# Designing a minibinder against a methylpurine-DNA glycosylase

The target is a Lacticaseibacillus protein annotated as a methylpurine-DNA glycosylase, possibly a single domain of it. Its binding site combines strands, helices and loops, with many acidic side chains among aromatic and aliphatic ones.

Target sequence: MSQINMLDAIGDKMDALDFDGDLSLNWDKDAHVIELEITMTVQSESGIEVEDQSGETVDNGPVEYQDAILFYDETRLHGEDYADDYLAVFGFNGKKGIDKATVDALFIYLQDFLDDSESDLMDFVDGTSDDDTFVLNFDDAAFERILAEQPEEDNRVFLPYPKY

Starting binder, 77 residues: MSEVRREVYGRIFFNPDGTPKTFKEVREFMLKNFEAILEYVKKNAEPDEKEQLLIEVRLIARIVERNSRNGFPGLSQ

Every structure and binding outcome here is computed, and none is measured. The binder meets the site mainly through helix 3 and the loop after it. Each design makes substitutions in the template, the best binder so far, which is kept unless a design outranks it. Because substitutions come in pairs, their individual roles are inferences.

## Helix 3 and the adjoining loop

Design 1 changes Arg58 to Gln and Leu59 to Glu, and predicted binding is far weaker. In the template, Arg58 forms a salt bridge with target Asp28, while Leu59 rests against target Val33 and Tyr82. The variant cannot be placed reliably, but losing a positive charge and adding a negative one plausibly suits this acidic site poorly.

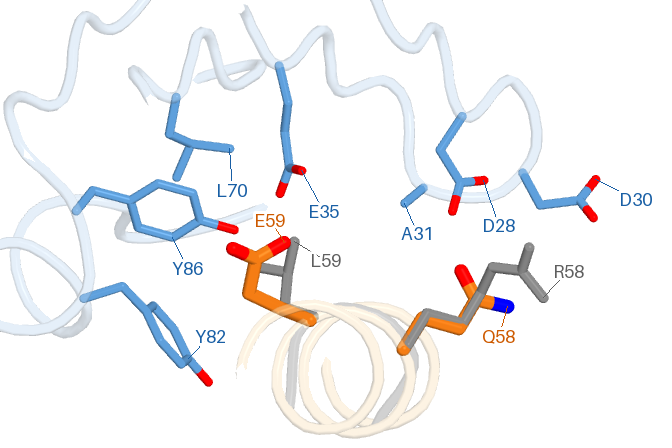
Leu59 to Glu and Arg58 to Gln, overlaid on the template's pose near target Asp28 and Tyr82, with old side chains gray, new ones orange and target residues blue. Throughout, dashed lines are the polar contacts of just the one model drawn; the text follows the consensus of the predictions, so the two can differ.

Design 2, with Arg58 to His and Ile63 to Val, ranks far worse. Again no dependable pose emerges. Histidine is mostly uncharged and so a poor partner for target Asp28, and valine may be too short to fill Ile63's place against target Tyr82, Asp85 and Tyr86.

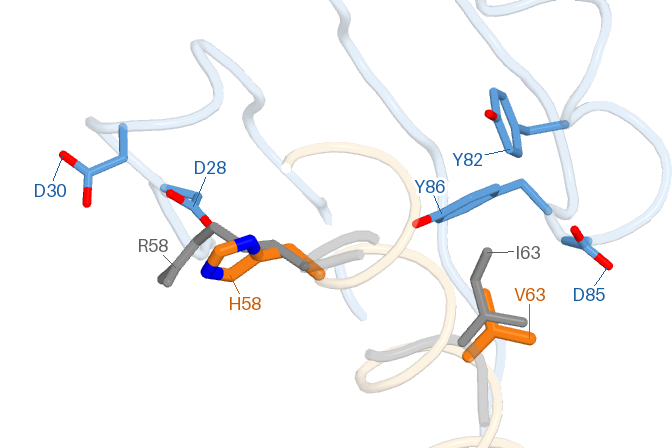
Ile63 to Val and Arg58 to His, with target Asp28, Tyr82, Asp85 and Tyr86.

In design 3, Ile55 to Trp and Ile63 to Lys make the modelled interaction much weaker. Ile55 lies against target Ala31, Arg76 and Leu77; tryptophan leaves Arg76 and spreads toward Asp28, Val33 and Tyr82. Lys63 pairs with target Asp85 but gives up both tyrosines, and the binder shifts. A new salt bridge apparently need not repay lost nonpolar packing.

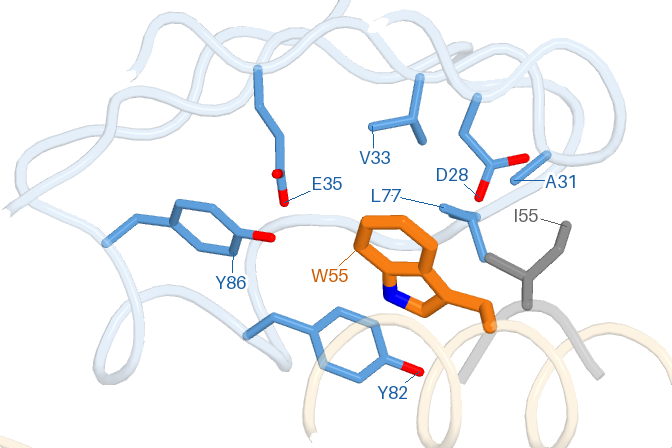
Ile55 to Trp, with target Ala31, Val33, Leu77 and Tyr82.

Design 4 takes Arg66 to His and Arg69 to His, and the predicted effect is negative. Arg66 bridges to target Glu35 and lies along target Gln66, Asp67 and Ala68, whereas His66 meets only target Glu37. His69 gains a hydrogen bond to target Asp67 in a shifted pose, which seemingly fails to compensate.

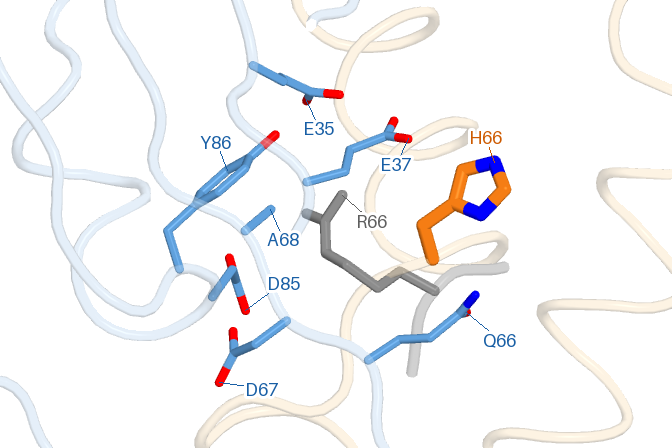
Arg66 to His, with target Glu35, Glu37, Gln66 and Asp67.

Design 5 changes Leu59 to Ile and Pro73 to Ile, and predicted binding is stronger. Ile59 keeps target Val33 and Tyr82 and adds Leu77. Pro73 only grazes the target, but Ile73 makes a backbone hydrogen bond with target Glu51, perhaps helped by the amide hydrogen that proline lacks. Binder Arg58 also gains a salt bridge to target Asp30. This design becomes the template.

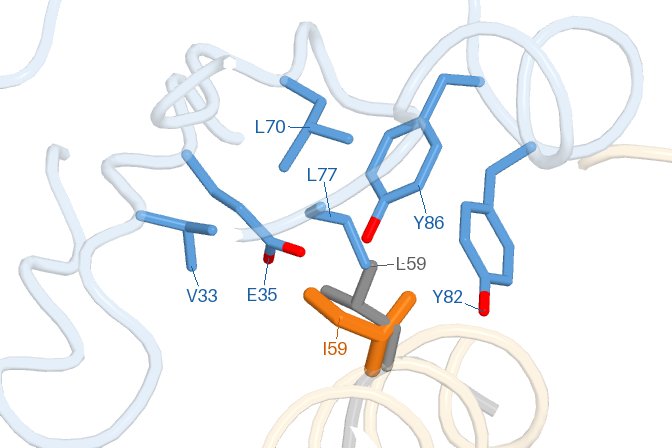
Leu59 to Ile, with target Val33, Leu77 and Tyr82.

Design 6, combining Ile63 to Lys with Asn67 to Ser, is predicted to be strongly deleterious. Ser67 keeps the backbone bond to target Gln53 and hydrogen-bonds to target Asp52. Lys63 once more trades target Tyr82 and Tyr86 for a salt bridge with Asp85, making it the likelier cause.

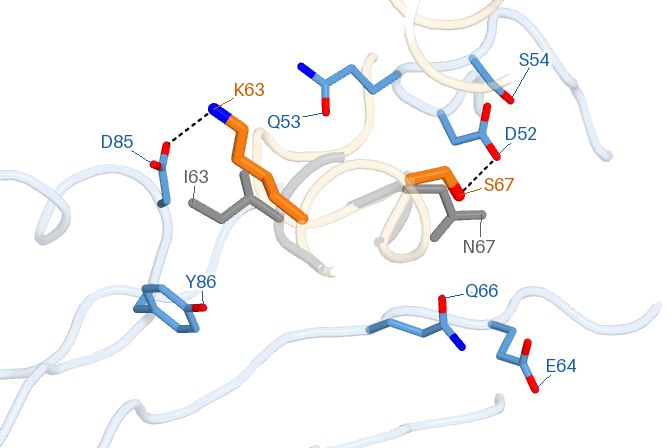
Asn67 to Ser and Ile63 to Lys, with target Asp52, Gln53, Asp85 and Tyr86.

## Helix 2, the near end of helix 3 and the loop

With Arg27 to Gln and Glu51 to Tyr, design 7 ranks far worse. Its placement is uncertain. Arg27, in helix 2, only brushes target Ser54, so the more evident loss is binder Glu51's salt bridge to target Arg76, which tyrosine cannot form.

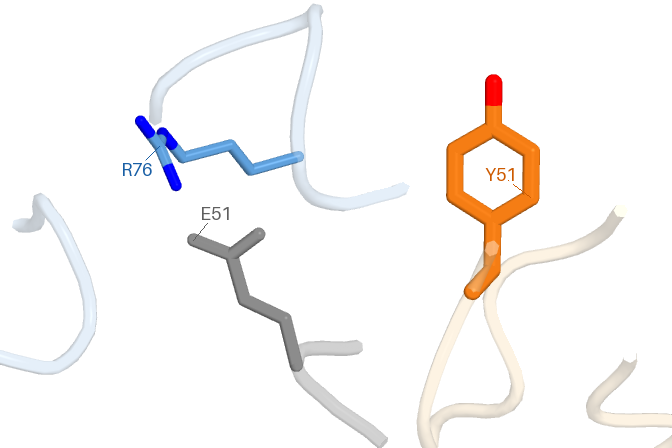
Glu51 to Tyr, overlaid on the template's pose beside target Arg76.

Design 8 changes Ile55 to Gln and Ser76 to Thr, and the modelled interaction gets much weaker. Gln55 still touches target Ala31 and Arg76, though with a polar side chain. Thr76 meets target Ile48 but loses serine's hydrogen bonds to the backbone of target Gly47 and Glu49. Binder Arg58 also parts from target Asp28, so the cost may be spread out.

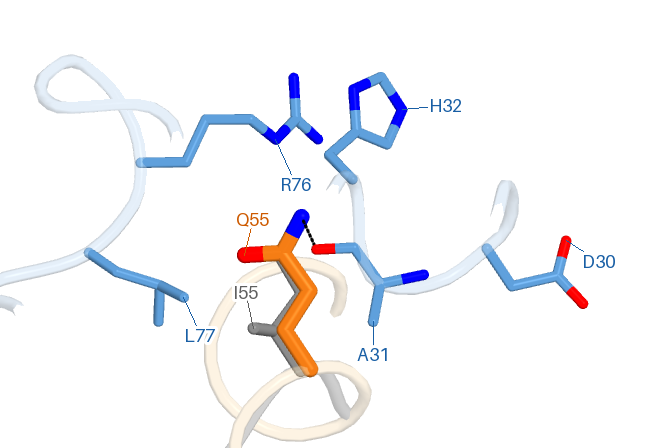
Ile55 to Gln, with target Ala31, Arg76 and Leu77.

For design 9, Phe23 to Tyr and Arg66 to Asn, the predicted effect is strongly negative. Tyr23 stays against target Gln53 and adds a hydrogen bond to it. The short, neutral Asn66, however, loses the salt bridge to target Glu35 and the hydrogen bond to target Tyr86, which probably outweighs that gain.

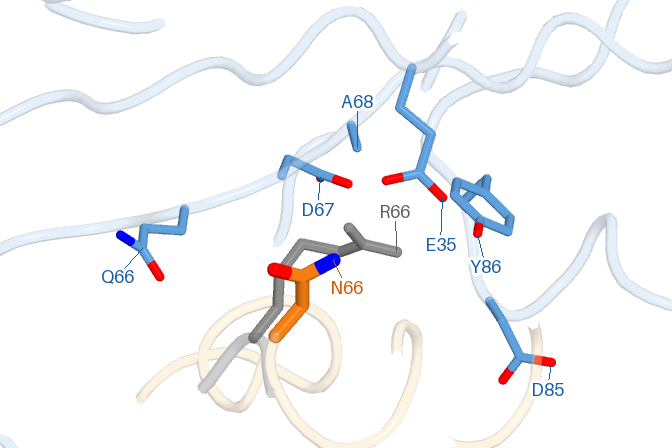
Arg66 to Asn, with target Glu35, Gln66 and Tyr86.

Design 10, with Ile55 to Pro and Ser68 to Gln, ranks worse. Pro55 touches target Ala31 and Leu77 in place of Ala31 and Arg76, and proline tends to distort helices. Gln68 moves serine's hydrogen bond from the backbone of target Gln66 to that of Glu64, while binder Asn67 loses its backbone bond to target Gln53.

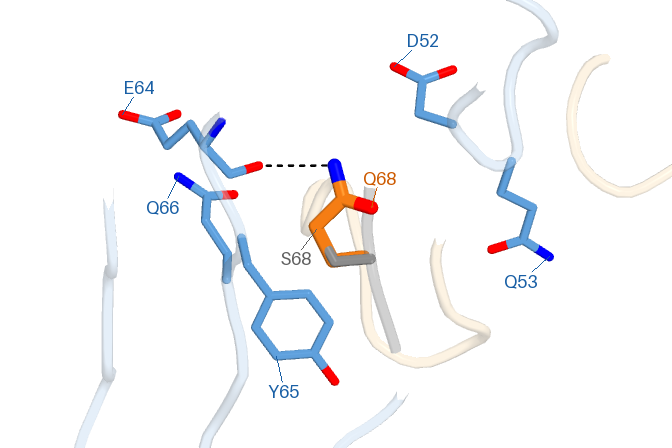
Ser68 to Gln, with target Glu64, Tyr65 and Gln66.

## The loop's pocket and its surroundings

In design 11, Asn67 to Ser and Phe72 to Tyr are together predicted to be neutral. Phe72 occupies a largely hydrophobic pocket that includes target Val50, Val63, Tyr65, Leu121, Phe124 and Phe134. Tyr72 keeps much of this packing and hydrogen-bonds to the backbone of target Glu64. Ser67 hardly contacts the target, suggesting that Asn67 is dispensable. The template stays.

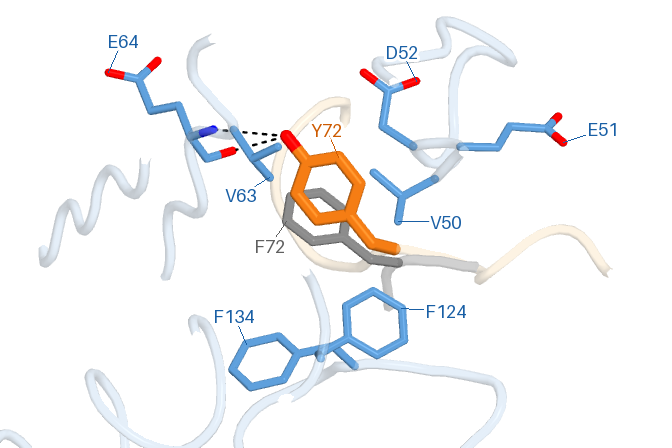
Phe72 to Tyr, with target Val50, Glu64, Phe124 and Phe134.

Design 12 takes Arg58 to Trp and Ser68 to Glu, and predicted binding is weaker. Trp58 hydrogen-bonds to target Asp28 but forfeits the salt bridges to Asp28 and Asp30. Glu68 brings a negative charge close to target Asp52. Both probably worsen the electrostatic match.

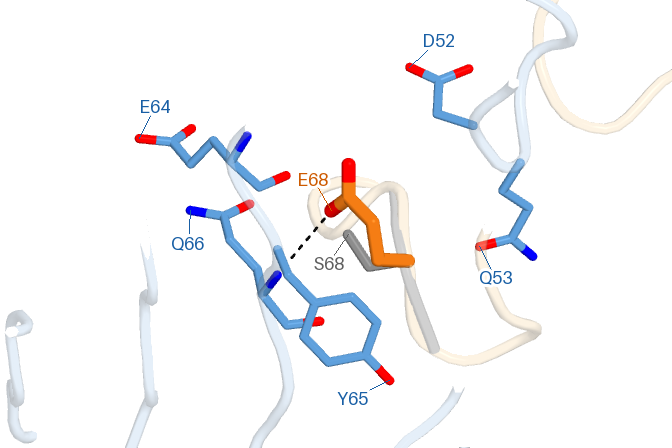
Ser68 to Glu, with target Asp52, Tyr65 and Gln66.

With Arg66 to Val and Phe72 to Ile in design 13, the modelled interaction gets weaker. Val66 loses target Glu35 and scarcely reaches the surface. Ile72 retains target Val50, Tyr65 and Phe124 but no longer reaches Val63 or Leu121, so it seems to fill the pocket less fully.

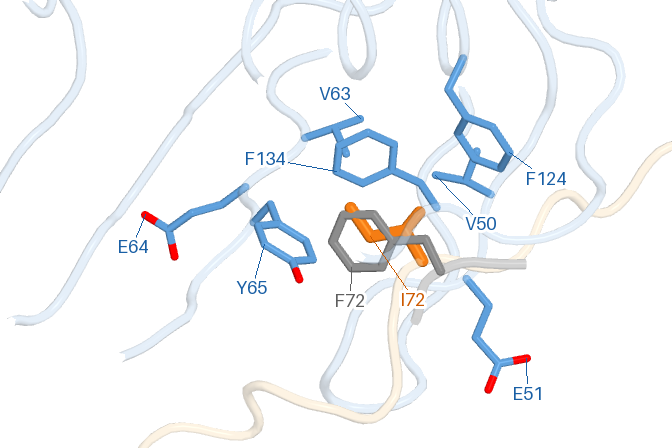
Phe72 to Ile, with target Val50, Val63, Tyr65 and Phe124.

Design 14, with Asn67 to Gly and Gly71 to Leu, is predicted to be beneficial. Gly67 keeps the backbone bond to target Gln53. Gly71 makes little contact, but Leu71 enters the pocket against target Val50, Tyr65, Phe124 and Phe134, taking over the backbone bond to Phe134. Phe72 moves out to target Glu51, Asp52 and Thr133, and binder Arg69 hydrogen-bonds to target Tyr65 and Tyr86. The gain may come from this repositioning of the whole loop, which glycine's flexibility could ease. This design becomes the template.

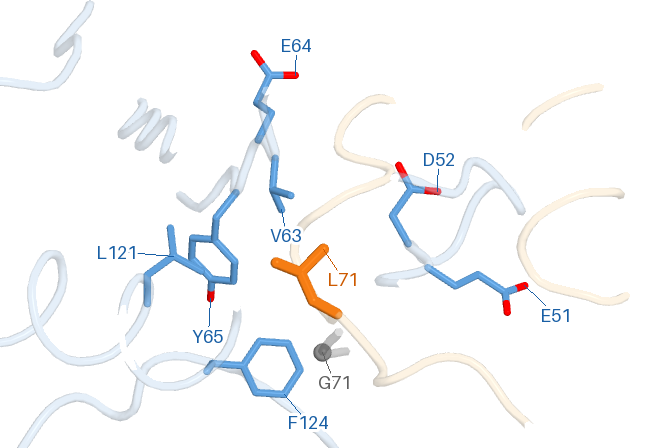
Gly71 to Leu, with target Asp52, Tyr65 and Phe124.

Design 15 changes Phe23 to Met and Glu51 to Gly, and it ranks far worse. No trustworthy pose is found. Methionine removes the ring lying against target Gln53, while glycine removes the salt bridge to target Arg76 and may loosen helix 3.

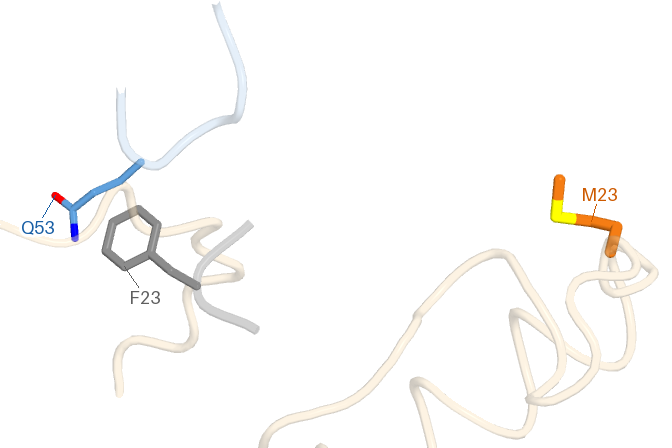
Phe23 to Met, overlaid on the template's pose beside target Gln53.

## The whole interface

The best binder is design 14, which carries Leu59 to Ile, Asn67 to Gly, Gly71 to Leu and Pro73 to Ile. It ranks far better than the start, and its interface is predicted with confidence.

Final sequence: MSEVRREVYGRIFFNPDGTPKTFKEVREFMLKNFEAILEYVKKNAEPDEKEQLLIEVRIIARIVERGSRNLFIGLSQ

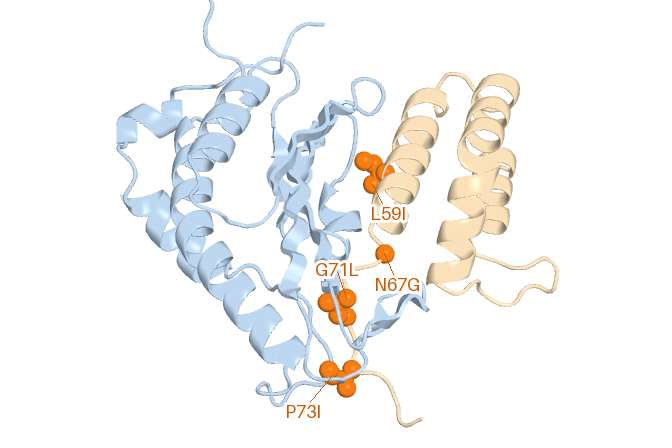
The final complex, with the target pale blue, the binder pale orange and side chains that differ from the start as orange spheres.

The predictions favor long, positive side chains facing the target's acids: binder Arg58 at Asp28 and Asp30, and Arg66 at Glu35. Binder Arg62 and Arg69 add salt bridges, though with less evidence that they are needed. An acid at binder position 51 complements target Arg76. Isoleucines at binder positions 55, 59 and 63 suit the target patch formed by Ala31, Val33, Leu77, Tyr82 and Tyr86.

In the loop, the predictions favor a hydrophobic side chain in the pocket by target Tyr65 and Phe124, finally Leu71, with Ile73 alongside. Small residues at binder positions 67 and 68 accompany backbone hydrogen bonding to the target. The models argue against replacing the arginines at 58 and 66 or the acid at 51, putting charged, polar or very bulky groups on the nonpolar face of helix 3, introducing proline into that helix, or placing an acid beside target Asp52.